# Editing a minibinder against a Shewanella HEPN protein

The target is a HEPN AbiU2-like domain-containing protein from Shewanella.

Target sequence: MEQFESEFNRARNIFFEVKQLKLTYEQLYSDAGNWQIISEASLEFFRLVHWSFRDSMIMQLCKLTDPKVQGRGKNSHLNLTLEYLLKSDVVEKSGKYQKIIDLYENKITHLRKPLKEFRHKLGAHADYPTMMSSSIVDPLEGEIFALFDAVEEFFILMNSSVFGYCSLKSSSSSNSYRKGASDLLKILNKQRE

Starting binder: MKIKKRVRGEVEHNGKRYPAVIEVPDDSPILYLATVTVPLKNGEVAYGRNIFPKDMSLDDIIEEMIEMAKERGYPLVEIHEVEDL

Backbone model:
């Protein structure tokens, strides 16, 4: 239990960093008024920030949803992933185990495909089938957010199933996650006047 | 995934011609994402991308992507197909 709680909290901290990135990304790039503010202030800088935030969300969501074992044979390594957490004895004996399994196997493994494929195509030399397809396809915002939401649901279900609580603070903390770029936007907007 | 516009053509890079695809997928409520992909020889891929407001015309977005590719050493030298989707 104590080791599982430590592992769970480490994975959830990774997810909270992704949540902070997503909140700030949405403030800047999913709000037309804020996009106008930042693009007038420095278009090329905020284009760079856009890609940095987006790629970080993709990579971190991929890491959380990777198989728990990577490599082959004697070179295999355990990774702290949702699959690793899900296969703990503590979770298997929980009252919501089947619900967590269904979420992971039927939803998360499907939703991660576009992100995993994008990471693979950019992180390695293109293989012959990729060359013949003639394009690299970025995951859409909706695809990134759908996986984000499913991973959030996974942590909520696991927290309630193993520890008996739904952590509303971790998923709804307005002060920690909603501030994002708020102070920067106020400064930039004032300068437009 | 819905592509709003696609341009297929050729770029010139280091004296050689390569196929190129410029695409504008419908990405988000307020922005377009645009990409240019150039499969090179030996498994390498040149790839560029940018974001544009949705009130910008798709033709202007394609022109900006062509200019970006040119600035990076991949001038578009021929257009084969333009699809408005």
């Amino acid at each position: 239990m104590e080791q599982f709680e430590s592992e769970f909290n480490r994975a959830r901290n990774i997810f909270f960093e992704v949540k902070q990135l997503k909140l700030t990304y949405e403030q800047l790039y999913s709000d037309a008024g804020n996009w106008q503010i930042i693009s007038e202030a420095s278009l090329e800088f905020f284009r760079l920030v856009h890609w940095s935030f987006r790629d970080s969300m993709i990579m971190q969501l991929c890491k959380l949803t990777d198989p728990k074992v990577q490599g082959r044979g004697k070179n295999s390594h355990l990774n702290l992933t949702l699959e690793y957490l899900l296969k703990s004895d503590v979770v298997e004996k929980s009252g919501k185990y089947q619900k967590i399994i269904d979420l992971y196997e039927n939803k998360i493994t499907h939703l991660r495909k576009p992100l995993k494929e994008f990471r693979h195509k950019l992180g390695a030399h293109a293989d012959y089938p990729t060359m013949m397809s003639s394009s690299i396809v970025d995951p859409l915002e909706g695809e990134i957010f759908a996986l984000f939401d499913a991973v959030e649901e996974f942590f909520i279900l696991m927290n309630s199933s193993v520890f008996g609580y739904c952590s509303l603070k971790s998923s709804s903390s307005s002060n920690s996650y909603r501030k994002g770029a708020s102070d920067l936007l106020k400064i930039l907007n004032k300068q437009r006047e | 995934m819905k592509i709003k516009k696609r341009v297929r053509g050729e770029v010139e890079h280091n004296g050689k011609r390569y196929p190129a695809v410029i695409e504008v997928p419908d990405d988000s409520p307020i922005l377009y994402l645009a990409t240019v992909t150039v499969p090179l020889k030996n498994g390498e891929v040149a790839y560029g991308r940018n974001i544009f407001p949705k009130d910008m015309s798709l033709d202007d977005i394609i022109e900006e992507m062509i200019e970006m590719a040119k600035e990076r050493g991949y001038p578009l030298v021929e257009i084969h197909e333009v699809e408005d989707l």

All structures and binding changes here come from a model's predictions for each variant, not from measurements.

## Round 1: Thr35 to Val, Val45 to Ile

In the starting design, our first reference, binder Thr35 grazes the target's Asp138 and Val45 rests against its Ile136. The variant is predicted to bind more strongly and becomes the reference.

Ile45 now reaches target Met131 as well, Val35 brushes Ile136, and binder Thr37 gains a hydrogen bond to the Ile136 backbone. Fuller coverage of this hydrophobic patch probably helps, though either edit could be responsible.

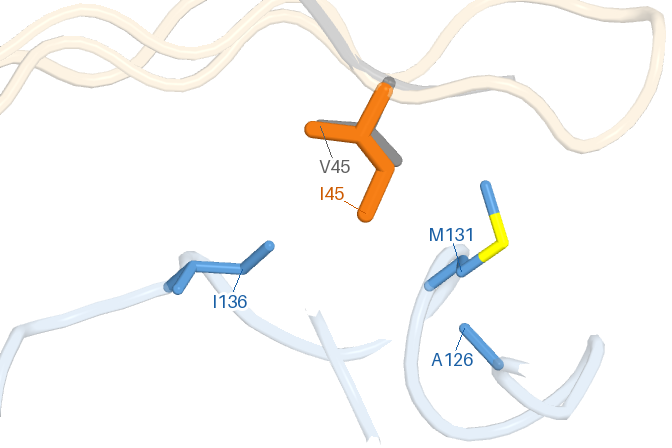
Val45 to Ile near target Ala126, Met131 and Ile136, with the old side chain gray, the new one orange and target residues blue. Only one of the repeated predictions is pictured each time, with dashes for its possible hydrogen bonds; the text counts only contacts that most of the models share.

## Round 2: Phe52 to Asp

Binder Phe52 only skims the target's Arg47. Owing to this edit, the modelled complex weakens sharply.

The model cannot place the binder reliably. So light a contact hardly explains the loss; the ring may instead support the binder's own fold.

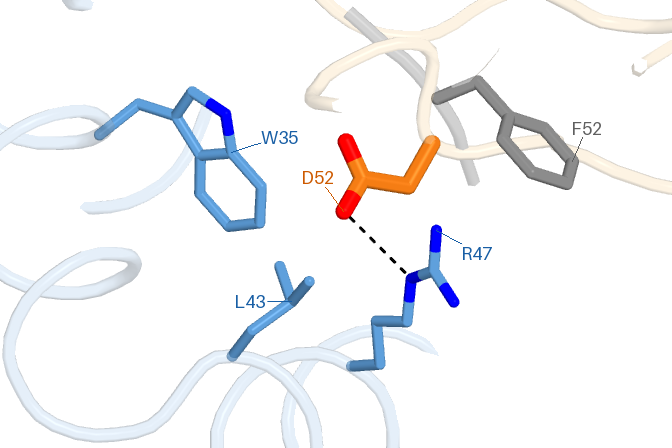
Phe52 to Asp, with target Trp35, Leu43 and Arg47.

## Round 3: Pro25 to Phe, Leu31 to Phe, Ile51 to Val

Binder Pro25 meets target Val137 and Leu140, Leu31 meets Tyr29 and Trp35, and Ile51 nestles among Tyr29, Trp35, Arg47, His50 and Trp51. If these edits were made, predicted binding would be about unchanged, so the reference stays.

Both phenylalanines keep their predecessors' partners. Val51 touches fewer residues but retains His50, Trp51 and a backbone hydrogen bond to Arg47. These hydrophobic swaps seem tolerated, although gains and losses could be cancelling.

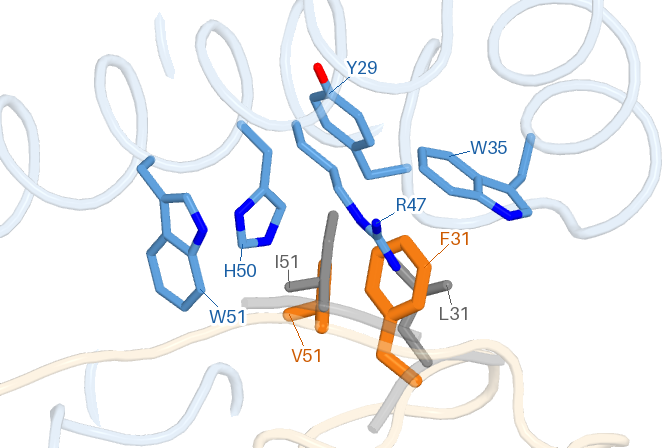
Ile51 to Val and Leu31 to Phe, with target Tyr29, Trp35, Arg47, His50 and Trp51.

## Round 4: Ile51 to Glu

Binder Ile51 sits in that largely aromatic cluster on the target. The variant is predicted to bind much less strongly than the reference.

Glu51 forms a salt bridge with target Arg47 and a hydrogen bond to His50, but loses Tyr29, Trp35 and Trp51. Valine also gave up the first two, so the likelier problem is placing a charge among the rings and losing Trp51.

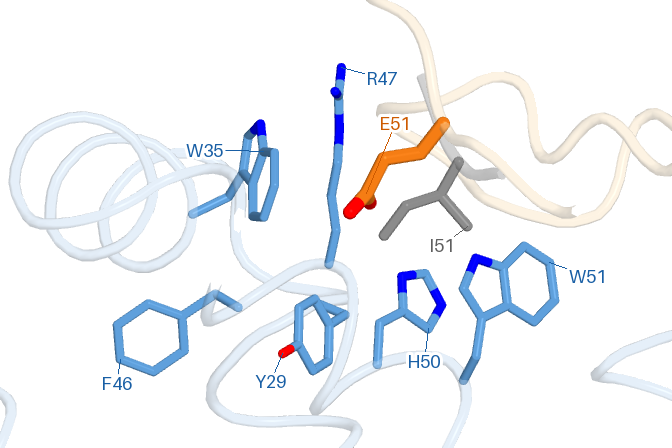
Ile51 to Glu, with target Tyr29, Trp35, Phe46, Arg47, His50 and Trp51.

## Round 5: Pro39 to Phe, Ile45 to Lys, Gly48 to Ser

Binder Pro39 grazes target Met131, Ile45 covers Met131 and Ile136, and Gly48 has no lasting partner. With these edits, the modelled complex holds about as well as before, and the reference stands.

The binder shifts position. Phe39 settles against target Tyr128 and Ser135, Lys45 makes only glancing contacts, and Ser48 finds no steady partner. The new ring may offset the lost isoleucine.

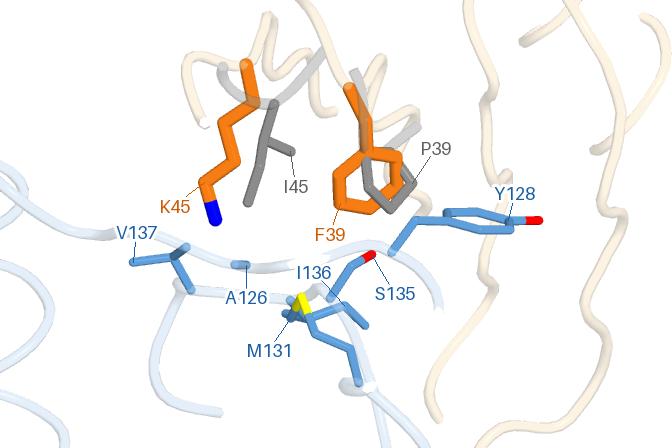
Pro39 to Phe and Ile45 to Lys, with target Ala126, Tyr128, Met131, Ser135, Ile136 and Val137.

## Round 6: Arg49 to Val

Binder Arg49 lies against target Trp51 and forms salt bridges with Asp55 and Asp138. If this edit were made, binding would probably be severely compromised.

No dependable binding arrangement emerges. Valine is short and uncharged, so it presumably leaves both aspartates without their partner.

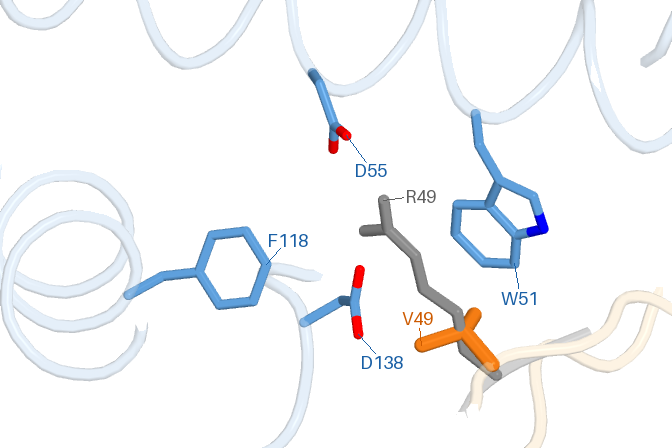
Arg49 to Val, overlaid on the reference pose, with target Trp51, Asp55, Phe118 and Asp138.

## Round 7: Met1 to Gln, Val21 to His

Binder Met1 touches target Val137 and Leu140, while Val21 has no steady contact across the interface. The variant is predicted to bind less strongly and is set aside.

Gln1 keeps only Leu140, and His21 brushes target Ser134. Binder Pro25 loses Val137, and Thr37 loses its hydrogen bond. The pair appears to loosen the hold on this target loop.

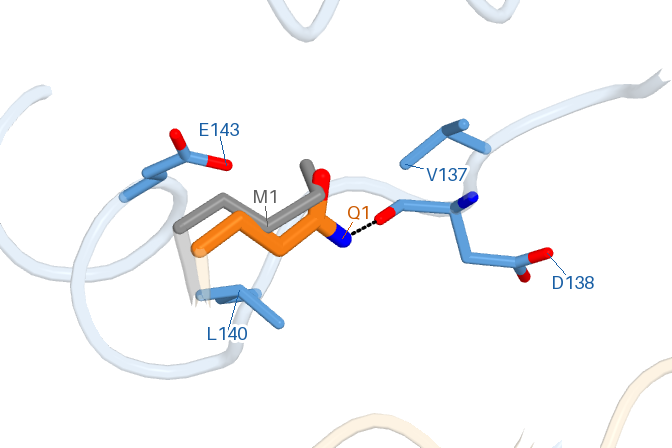
Met1 to Gln, with target Val137, Asp138, Leu140 and Glu143.

## Round 8: Pro25 to Tyr

Binder Pro25 rests on the target's Val137 and Leu140. Owing to this edit, the modelled complex strengthens, giving a new reference.

Tyr25 keeps the same partners. Binder Met1 lets go of them, while Lys2, Pro19 and Pro39 pick up target Leu140, Met132 and Met131, respectively. The gain may come from this resettling. A ring is no guarantee, since phenylalanine brought no net gain alongside the other edits of round 3.

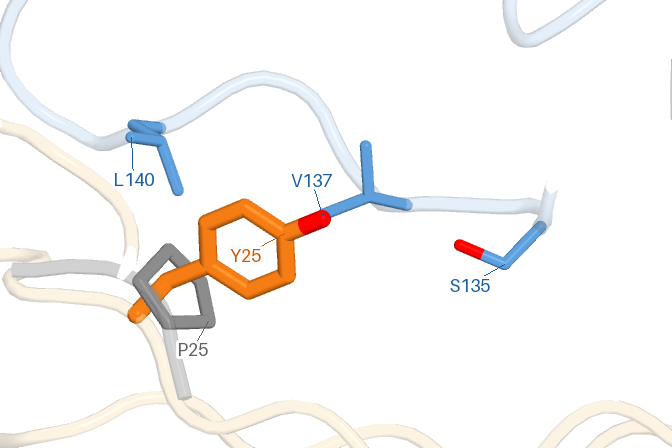
Pro25 to Tyr, with target Ser135, Val137 and Leu140.

## Round 9: Val35 to Lys, Tyr47 to Glu

Binder Val35 skims target Ile136, Val137 and Asp138, while Tyr47 leans on Ile136 and hydrogen-bonds to Asp138. If both edits were made, binding would probably suffer, so neither is kept.

Lys35 pairs with target Asp138 and Glu47 with Lys121, but Lys35 also sits near that positive lysine. Repulsion and lost packing against Ile136 may outweigh the new salt bridges.

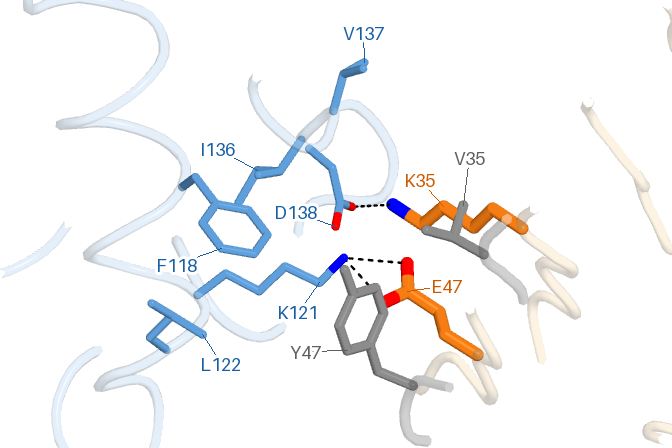
Tyr47 to Glu and Val35 to Lys, with target Phe118, Lys121, Leu122, Ile136, Val137 and Asp138.

## Round 10: Leu31 to Val, Arg49 to Tyr, Ile51 to Tyr

Binder Leu31 touches target Trp35, Arg49 bridges Asp55 and Asp138, and Ile51 occupies the aromatic cluster. The variant is predicted to bind far less strongly than the reference.

The model finds no convincing placement. Losing the arginine could be enough, so this says little about the other two edits.

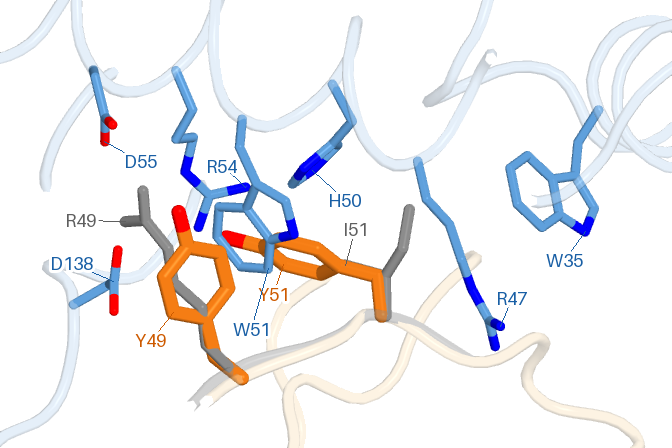
Ile51 to Tyr and Arg49 to Tyr, overlaid on the reference pose, with target Trp35, Arg47, His50, Trp51, Arg54, Asp55 and Asp138.

## Round 11: Thr37 to Met

Binder Thr37 touches target Ser135 and hydrogen-bonds to the Ile136 backbone. With this edit, the modelled complex stays about as stable, and the reference is retained.

Met37 lies against Ile136, while binder Tyr47 loses its contact there. New packing seems to make up for the lost interactions.

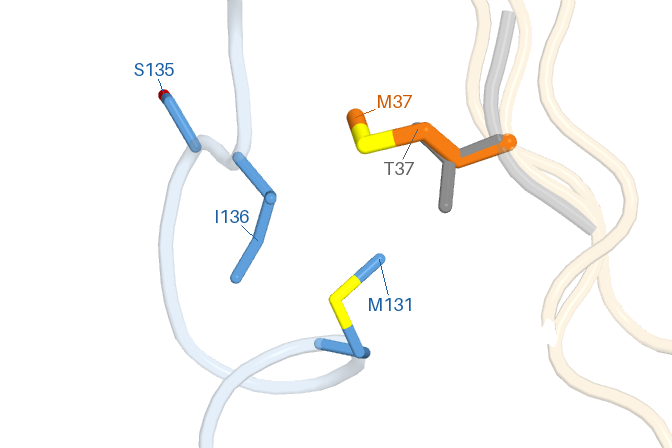
Thr37 to Met, with target Met131, Ser135 and Ile136.

## Round 12: Arg49 to Met

Binder Arg49 combines contact with target Trp51 and salt bridges to Asp55 and Asp138. If methionine took its place, binding would probably be badly compromised.

Met49 still reaches Trp51 and touches Asp138, but cannot form salt bridges. Together with the valine result, this suggests that length and packing are insufficient without the positive charge.

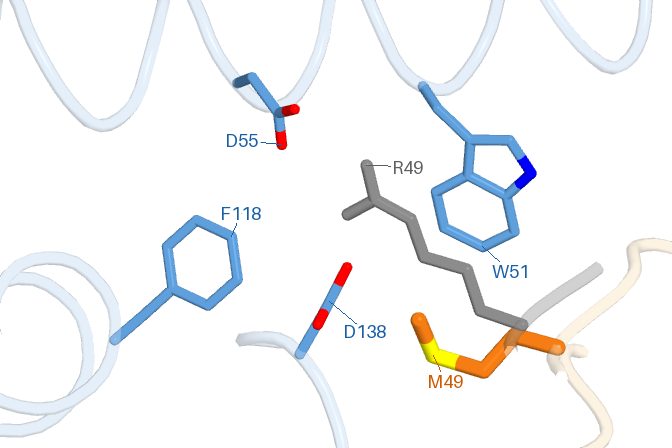
Arg49 to Met, with target Trp51, Asp55, Phe118 and Asp138.

## Round 13: Asp26 to Glu, Asp27 to Phe, Ser28 to Glu

Binder Asp26 grazes target Leu140, and Ser28 touches Glu141. Asp27 forms a salt bridge with target Arg54 and a hydrogen bond to the Glu141 backbone. The variant is predicted to bind much more weakly.

Glu26 changes little, and Phe27 trades its polar bonds for packing against target His50 and Arg54. Glu28 takes over the salt bridge and hydrogen-bonds to the target's Tyr25, but sits near negative Glu141. Both that repulsion and the lost aspartate are plausible causes.

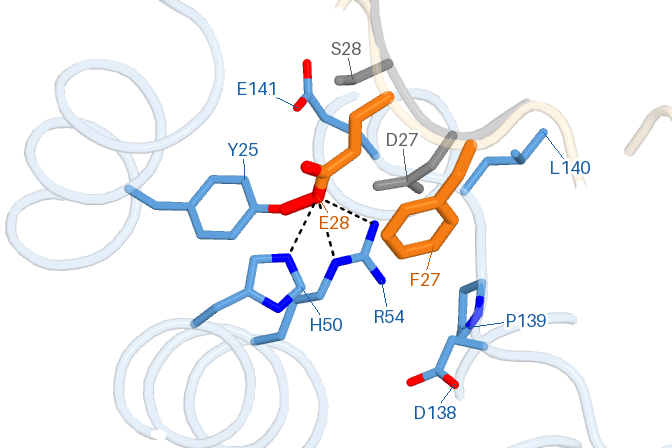
Asp27 to Phe and Ser28 to Glu, with target Tyr25, His50, Arg54, Asp138, Pro139, Leu140 and Glu141.

## Round 14: Ser28 to Gln, Phe52 to Met

Binder Ser28 rests against target Glu141, and Phe52 now lies against Arg47. Owing to these edits, the modelled complex weakens greatly.

Gln28 hydrogen-bonds to target Tyr25 and His50, but Met52 only skims Arg47, and the binder shifts, losing contacts with Met132 and Ser135. Either a longer residue at 28 or the missing ring at 52 could be responsible.

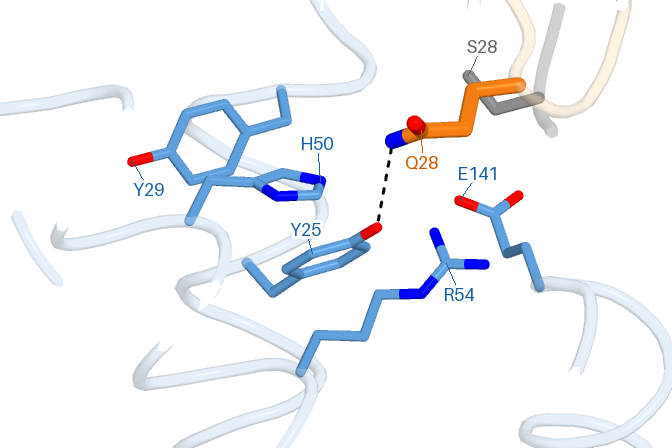
Ser28 to Gln, with target Tyr25, Tyr29, His50, Arg54 and Glu141.

## Round 15: Leu31 to Tyr, Arg49 to Tyr

Binder Leu31 contacts target Trp35, while Arg49 holds Asp55 and Asp138. If both became tyrosine, predicted binding would fall steeply.

The binder's position becomes uncertain. Phenylalanine at 31 appeared tolerable in round 3, so the missing arginine is the stronger suspect.

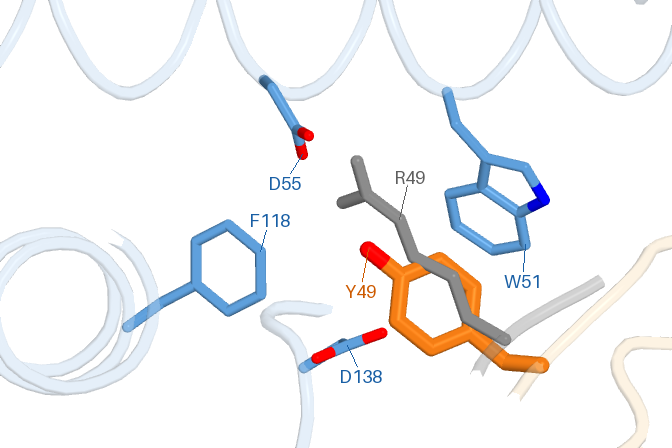
Arg49 to Tyr, overlaid on the reference pose, with target Trp51, Asp55, Phe118 and Asp138.

## Round 16: Ile30 to Val, Asn50 to Gln, Pro53 to Ser

Binder Ile30 touches target Tyr29, Ser30, Asp31, Ala32 and Trp35. Asn50 hydrogen-bonds to target Arg47, and Pro53 meets Trp35. The variant is predicted to bind more strongly and becomes the reference.

Val30 loses only Tyr29, and Ser53 just brushes Trp35. Gln50 stays against Arg47 but moves its hydrogen bond to Trp51. That bond may help, though no edit here was tested alone.

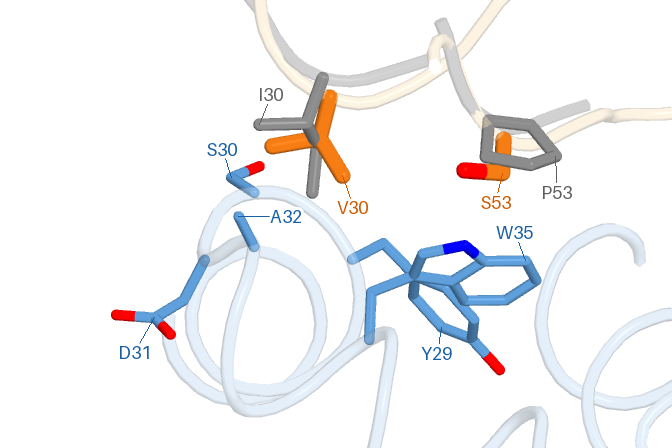
Ile30 to Val and Pro53 to Ser, with target Tyr29, Ser30, Asp31, Ala32 and Trp35.

## The best design

The round 16 variant is the best overall, with a confidently modelled interface and far stronger predicted binding than the start. It carries Pro25 to Tyr, Ile30 to Val, Thr35 to Val, Val45 to Ile, Asn50 to Gln and Pro53 to Ser.

Final binder: MKIKKRVRGEVEHNGKRYPAVIEVYDDSPVLYLAVVTVPLKNGEIAYGRQIFSKDMSLDDIIEEMIEMAKERGYPLVEIHEVEDL

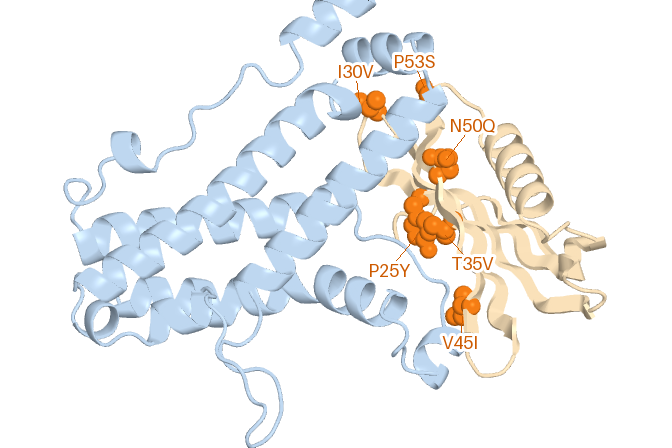
The final complex, with the target pale blue, the binder pale orange and side chains that differ from the start as orange spheres.

## What this target wants

The predictions most clearly favor arginine at binder position 49, against target Trp51, Asp55 and Asp138. They also favor an aliphatic residue at 51 for the aromatic cluster, hydrophobic residues at 30 and 31 beside target Trp35, and phenylalanine at 52.

Along the target stretch from Met131 to Leu140, they favor binder Tyr25 and, less certainly, Val35, Ile45 and Tyr47, while position 37 accepts threonine or methionine. Evidence from combined edits also supports binder Asp27 facing target Arg54, a small residue at 28 and glutamine at 50.

The changes to avoid are removing the charge at 49, putting an acid at 51 or 52, and trading hydrophobic contacts for charged ones. Every variant that added a salt bridge gave up other contacts and was predicted to bind more weakly.